# Substitutions in a minibinder against a Stage 0 sporulation protein A homolog

The binder covered an exposed strand edge, with its flanking helices and loops, on the Stage 0 sporulation protein A homolog from Eubacteriales. This surface offered backbone hydrogen bonds, hydrophobic patches and several charged side chains. All structures and binding outcomes described here were computed rather than measured.

Target sequence: MYGLRILLADPDPHSRKNLKGILGRAGHQVFAEAGDGRIAAQLAFNRQPDMVILDVNLPVRDGLEVARVLEEHRVAPVLLLIGGDYWEVLERAKEAGVYGCLVKPVSEATIIPEVEIAWTNFQRIRRLEEENRELRETLETRKLVEKAKGILMEKRGITEGEAYQFMRKLSMDRCTSLGRIAKAVLRGEVM

Starting binder, 65 residues: SAIRDLLEDWNIDEDDIKEVVAAYDEDPDNSLGIAMDDDGKTATVYIADPKGKPKVFKAKLKKKQ

Predicted complex (target, then binder):
Amino acid sequence: MYGLRILLADPDPHSRKNLKGILGRAGHQVFAEAGDGRIAAQLAFNRQPDMVILDVNLPVRDGLEVARVLEEHRVAPVLLLIGGDYWEVLERAKEAGVYGCLVKPVSEATIIPEVEIAWTNFQRIRRLEEENRELRETLETRKLVEKAKGILMEKRGITEGEAYQFMRKLSMDRCTSLGRIAKAVLRGEVM
Amino acid sequence: SAIRDLLEDWNIDEDDIKEVVAAYDEDPDNSLGIAMDDDGKTATVYIADPKGKPKVFKAKLKKKQ
């Protein structure tokens, strides 16, 4: 369990003090606090917390609007604190992409597991998104090279292996990627 | 008083507490935000009403070297 840097936005000073005590005992740091949603959003963007815990009923800017903006920009995972009317909030919370909701009053037994699960899920999603991006780039390059090889085979009457070696040599001679060479072949810029 | 209690919980130096509280009390609609700075020796305090730009203070923390 790692100590997280947490931004806490809750208009109730007693709730904030209780949560700070709970989080501190678990090894986390509430390094920032906000009494309204505008300040909460500003701090989240400027101070890059590991996690943001928001009361849904923040003055100036409500907690769901803040959560939605933070999720859109992948700033940090958000946990919402909600009252007894949670069912009216639930659909909006799902659309905002929060990583968890906690119904007040909050105990150590409920919030600490949610914090750890939310953090783990946030990191896993970011890792998967990066892997997906890398795989898509690799697949696109492979498709382009296969098409370019086909063109070279047809136009030059060479084998597949010869076309590939031609493209590899050109890539090395021009100090550029195989993907860019393939694109040049496809555009007719290579004899 | 509630704002003073929060600043004391953050270990803000007394002179800075007085300054922040005075600014906070200028308007009953003010909100407060606070964040520890990267140096761990100061905190940045924000005081804003819903309509205006935030007033920003750099406050010393009482932790001794």

The binder's first strand paired with target F31, E33 and G35, while its first helix and second strand made contacts on either side. Each variant was built on the best design so far, termed the template.

## I34N/T44Q

Binder I34, in the first strand, paired with the backbone of target E33, and T44, in the second, hydrogen-bonded to target R47. Given I34N/T44Q, predicted binding dropped. The asparagine kept the pairing and added a bond to the same residue's backbone, but the glutamine only grazed the arginine. Losing two β-branched residues, which favor strands, may have outweighed the gain.

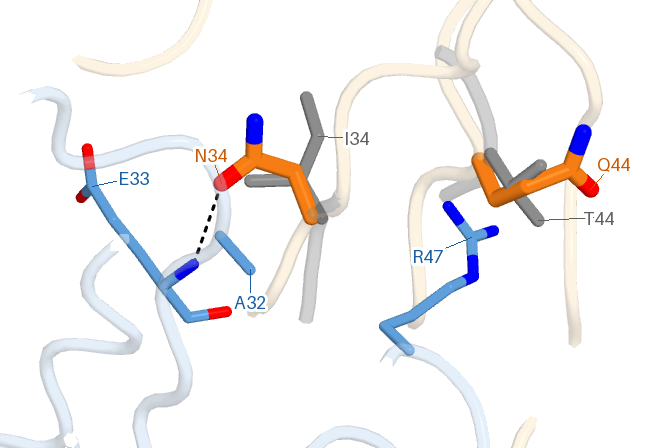
I34N/T44Q near target A32, E33 and R47, with old side chains gray, new ones orange and target residues blue. Each close-up shows one of several predicted models, with close polar atoms joined by dashes; some don't hold up in repeat predictions, and the text doesn't count them.

## D9E/D37P

Binder D9, in the first helix, formed a salt bridge with target K20, and loop residue D37 formed another with target R47. The computed effect of D9E/D37P was strongly unfavorable. Glutamate preserved the first bridge, whereas proline abolished the second, making D37P the likelier cause, although it was not tested alone.

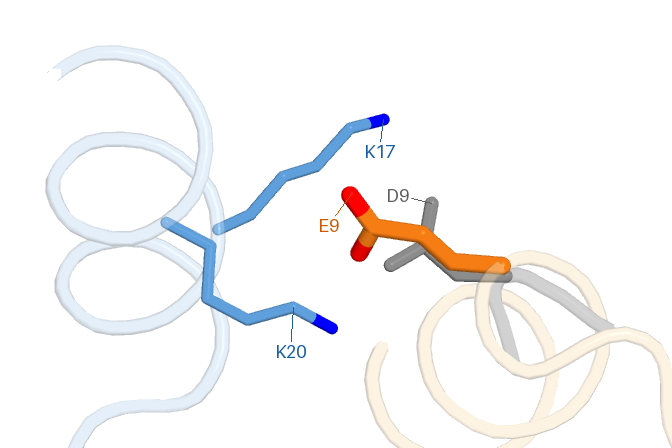
D9E beside target K17 and K20.

## D37K/A48P

Binder D37 bridged to target R47, and A48, in the second strand, brushed target R38. D37K/A48P was predicted to be a severe impairment. No reliable pose emerged, so contacts could not be read. Lysine may have been repelled by the arginine, and proline may have disrupted the strand.

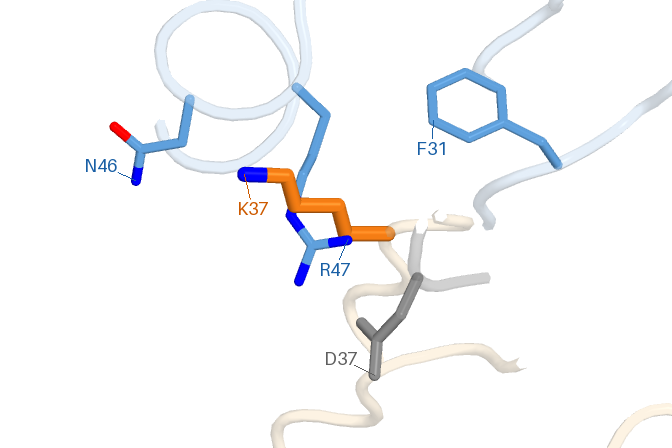
D37K, superimposed on the earlier design's pose, with target F31, N46 and R47.

## M36Q

Binder M36, ending the first strand, bonded through its backbone to target F31 and R47. With M36Q, predicted affinity increased, and the variant became the template. Glutamine kept both bonds and added one to target Q29, a plausible benefit of its polar amide. Elsewhere, binder D9 lost its bridge to target K20.

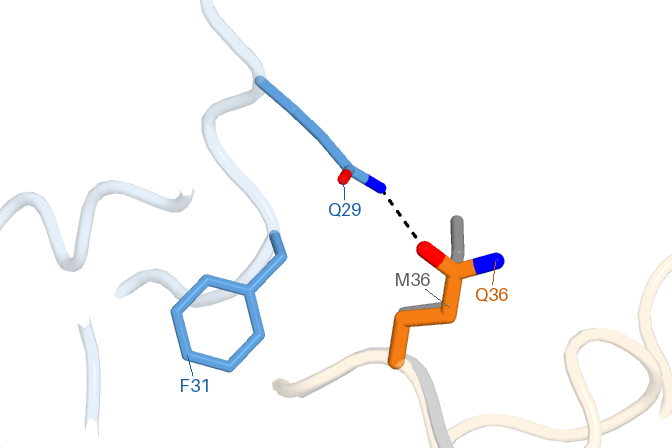
M36Q beside target Q29 and F31.

## D9H

In the new template, binder D9 formed a salt bridge with target K17. Modelled binding after D9H was far worse than that of the template. Histidine hardly reached the lysine, suggesting that a mostly neutral ring could not replace the negative charge.

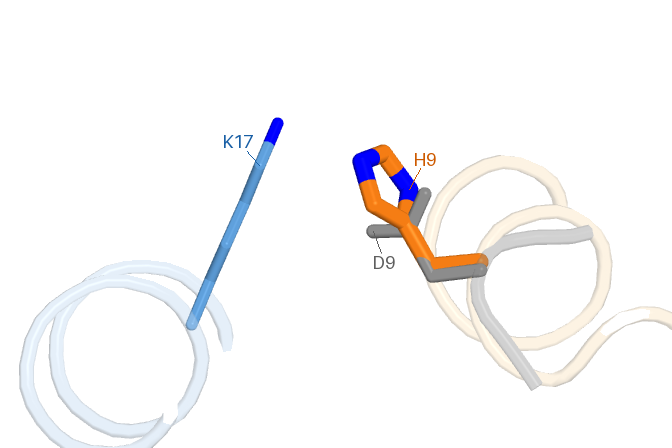
D9H beside target K17.

## L32V/G33A

In the first strand, binder L32 paired with target G35, and binder G33 lay loosely against target E33, A34 and I39. The binder with L32V/G33A roughly matched the template in prediction and was not retained. Valine kept the pairing and alanine packed against target A34 and I39, but binder A35 lost contact with target R47. Gains and losses may have cancelled.

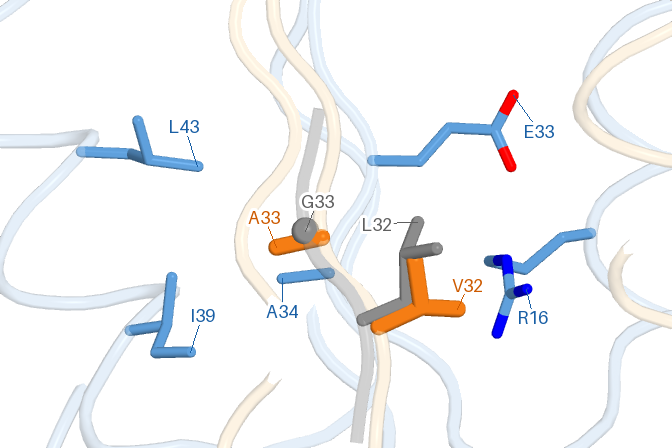
L32V/G33A with target R16, E33, A34, I39 and L43.

## S31I/T44Q

Binder S31, in the first strand, hydrogen-bonded to target D36, as binder T44 did to target R47. Given S31I/T44Q, predicted binding stayed about level. Isoleucine found no stable partner, while glutamine kept the arginine bond. New contacts between the binder's helix and target K20 perhaps offset the bonds lost to target D36 and R38.

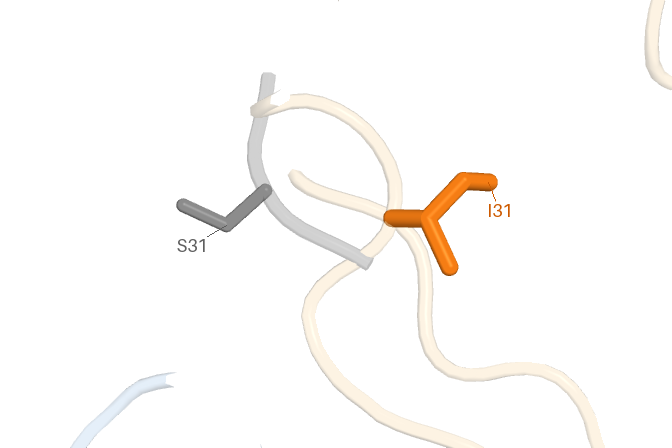
S31I, with the old binder superimposed on the new pose and no target residue close enough to draw.

## K51R

Binder K51, in a loop, made only glancing contact with target R38. The computed effect of K51R was essentially null. Arginine made no lasting contact, consistent with a charge-preserving exchange at the periphery.

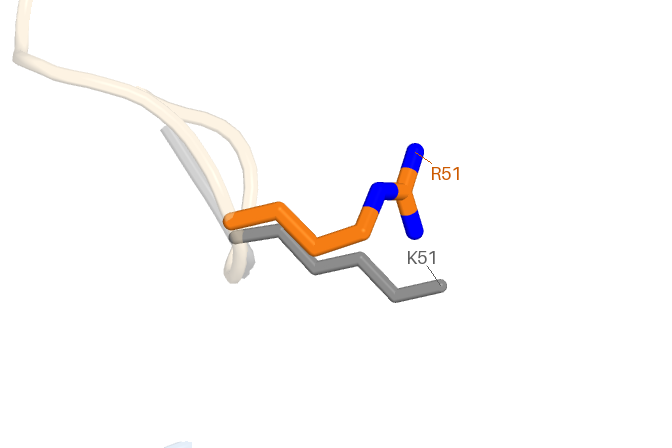
K51R, with no target residue near enough to show.

## D9E/Q36L

Binder D9 bridged to target K17, and the side chain of binder Q36 bonded to target Q29. D9E/Q36L was a probable impairment in the predictions. Glutamate bridged to target K20 instead, and leucine kept only the backbone bonds. Either change could have contributed.

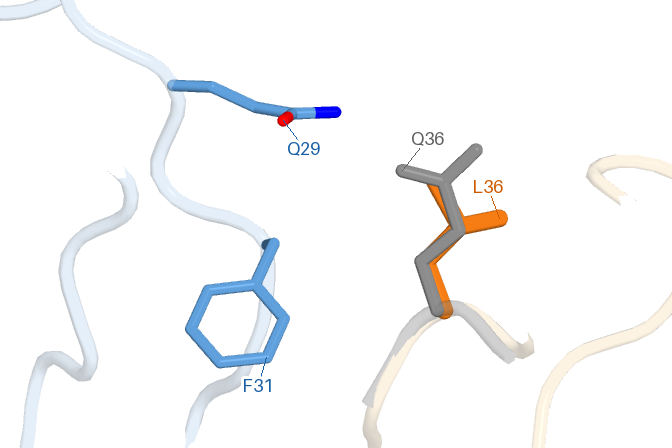
Q36L, from the double variant, beside target Q29 and F31.

## G33M

Binder G33 lightly touched target E33, A34 and I39. The binder with G33M was predicted to underperform the template by a wide margin. It could not be placed with confidence, probably because methionine was too large for a space that had accepted alanine.

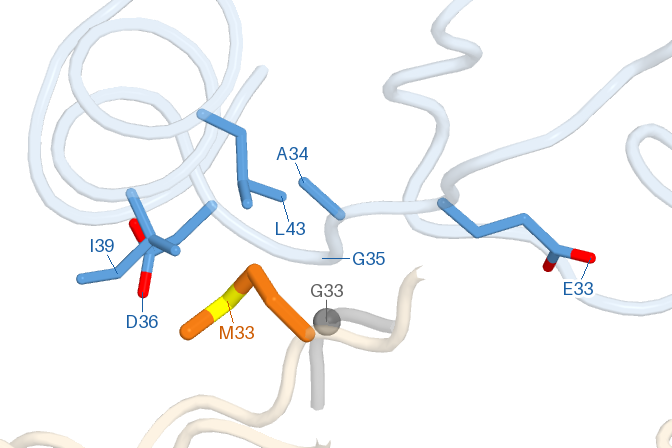
G33M among target E33, A34, G35, D36, I39 and L43.

## Q36L

Binder Q36, the partner of target Q29, was next replaced on its own. Given Q36L, predicted binding fell. The backbone bonds survived but the side-chain bond did not. Since methionine and leucine both fared worse than glutamine, the amide appeared to be what mattered.

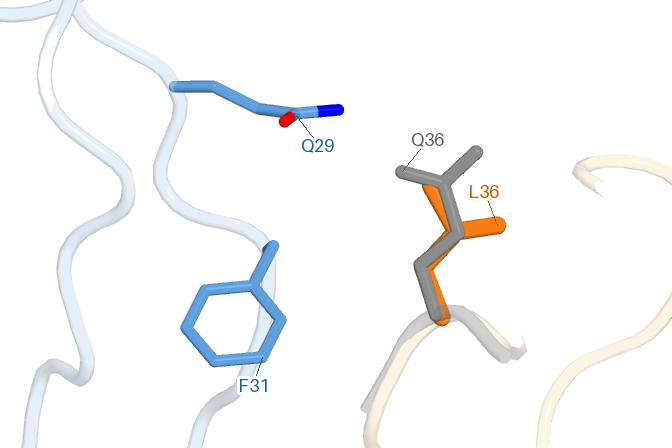
Q36L beside target Q29 and F31.

## A2R/D49I

Binder A2, in the first helix, grazed target P13, and the backbone of binder D49, in the second strand, bonded to target R38. The modelled effect of A2R/D49I was unfavorable. The new arginine found no steady partner and isoleucine kept the backbone bond, so the contacts did not explain the decline.

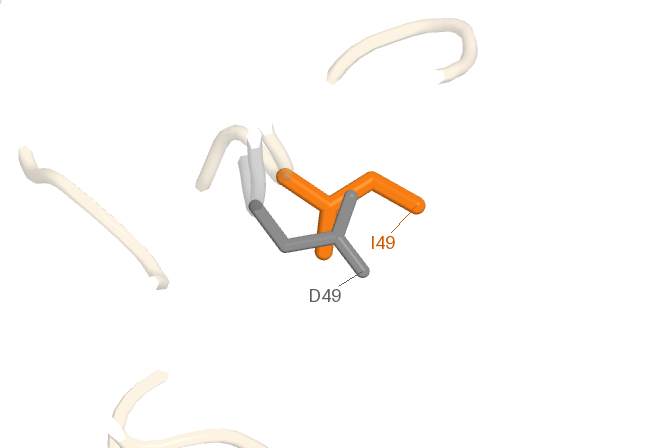
D49I, with no target residue within drawing range.

## D27N/G33A/A48T/P54Y

Binder D27 lay in a loop without steady target contact, while G33, A48 and third-strand P54 only skirted the target, near its I39, R38 and Q42 respectively. D27N/G33A/A48T/P54Y was a predicted improvement and became the template.

Alanine packed against target A34 and I39, and threonine hydrogen-bonded to target D36, whereas asparagine and tyrosine added no firm contact. The binder's helix also settled against target P13 and H14, although some contacts with target R47 were lost. A closer fit may explain the gain, but no single substitution could be credited.

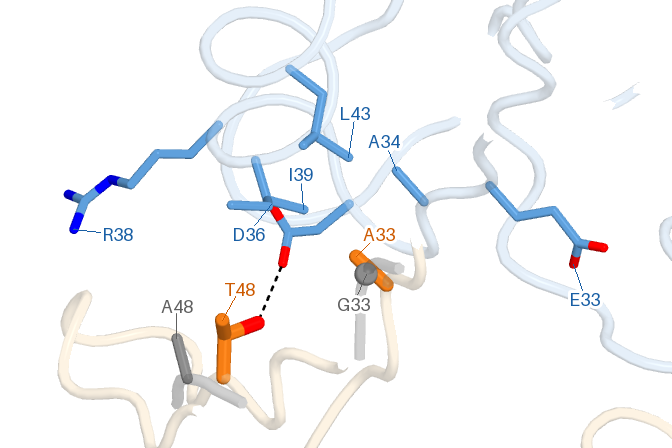
G33A and A48T with target E33, A34, D36, R38, I39 and L43.

## L32V

Binder L32 now made a backbone hydrogen bond to target R16 besides pairing with target G35. With L32V, computed affinity decreased relative to the template. Only the pairing remained, the start of the binder's helix lost contact with target P13 and H14, and binder D9 approached the like-charged target E33. The longer leucine may have helped position the helix.

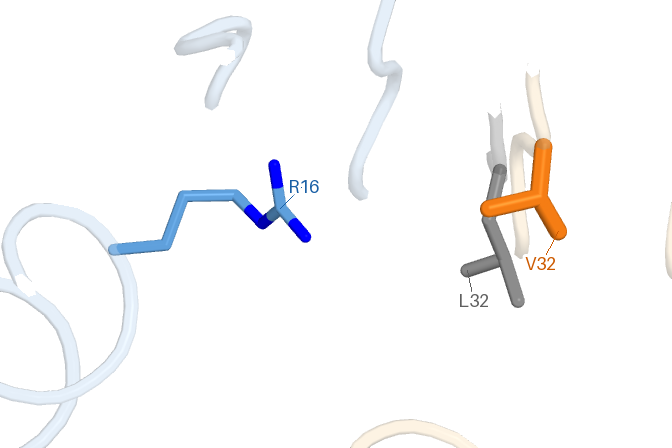
L32V beside target R16.

## I12V

Binder I12, in a loop, had no stable contact with the target. Predicted binding after I12V was on par with that of the template, which was kept. Valine likewise made none, and the contacts gained and lost elsewhere apparently balanced.

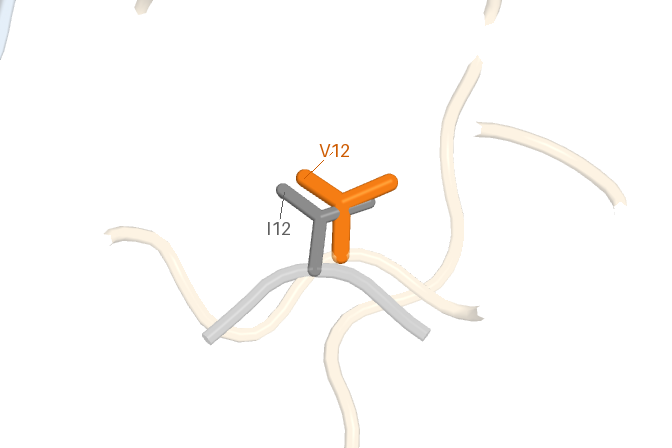
I12V, with no target residue close enough to appear.

## S31Y/L32V

Binder S31 touched target G35 and bonded to target D36, while binder L32 bonded to target R16 and G35. The binder with S31Y/L32V was predicted to outbind the template and replaced it. Tyrosine lay against target D36, P59 and V60, and binder D9 regained its bridge to target K17, although valine again lacked the arginine bond. Because L32V alone had impaired the same template, the gain was attributable to S31Y, probably through its ring covering the target's loops.

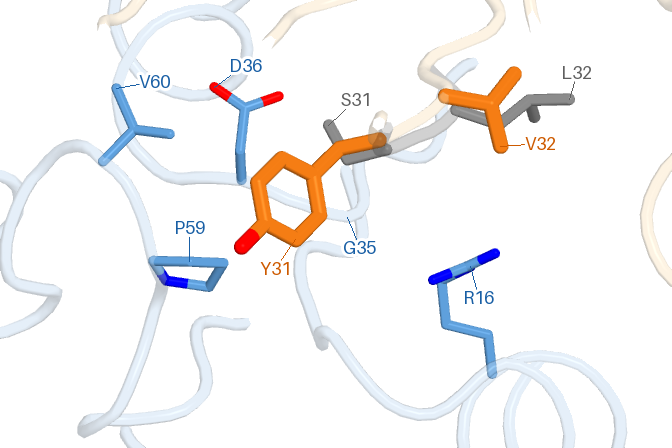
S31Y/L32V with target R16, G35, D36, P59 and V60.

## P50V

Binder P50, in a loop, sat at the fringe of target V60. Modelled binding after P50V was worse than that of the template. Valine only brushed target R38 and V60, and binder T48 lost its packing against target D36. Proline's rigidity may have held the neighboring strand in place.

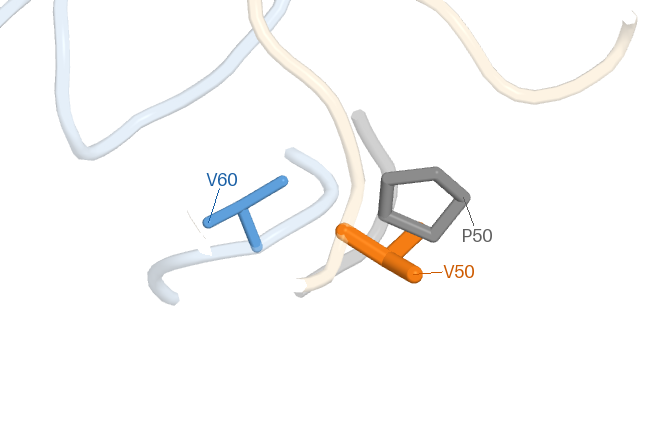
P50V beside target V60.

## M36Q, D27N/G33A/A48T/P54Y and S31Y/L32V combined

The best design carried these seven substitutions. It was predicted to bind far better than the starting binder, with a confidently modelled interface.

Final sequence: SAIRDLLEDWNIDEDDIKEVVAAYDENPDNYVAIAQDDDGKTATVYITDPKGKYKVFKAKLKKKQ

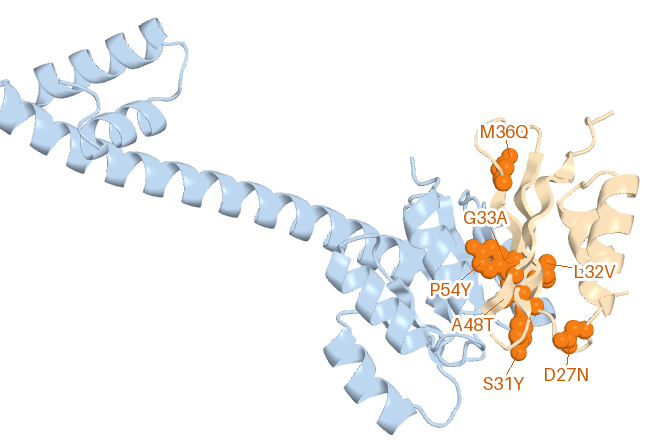
The final complex, with the target pale blue, the binder pale orange and side chains that differ from the start as orange spheres.

The predictions favored a binder whose residues 32, 34 and 36 paired with the backbone of target G35, E33 and F31. Along that strand, they preferred tyrosine at 31 to cover target P59 and V60, a small residue at 33 against target A34 and I39, and glutamine at 36 to reach target Q29. Aspartates at binder positions 9 and 37 complemented target K17 and R47. Binder W10 rested on the target strand, binder T44 bonded to target R47, and binder Y46, T48 and Y54 gathered around target I39, although none of these was tested singly.

The predictions disfavored bulk at binder position 33, a hydrophobic residue at 36, loss of the negative charge at 9 and valine in place of proline at 50. Both variants lacking the aspartate at 37 also fared far worse, though each carried a second substitution.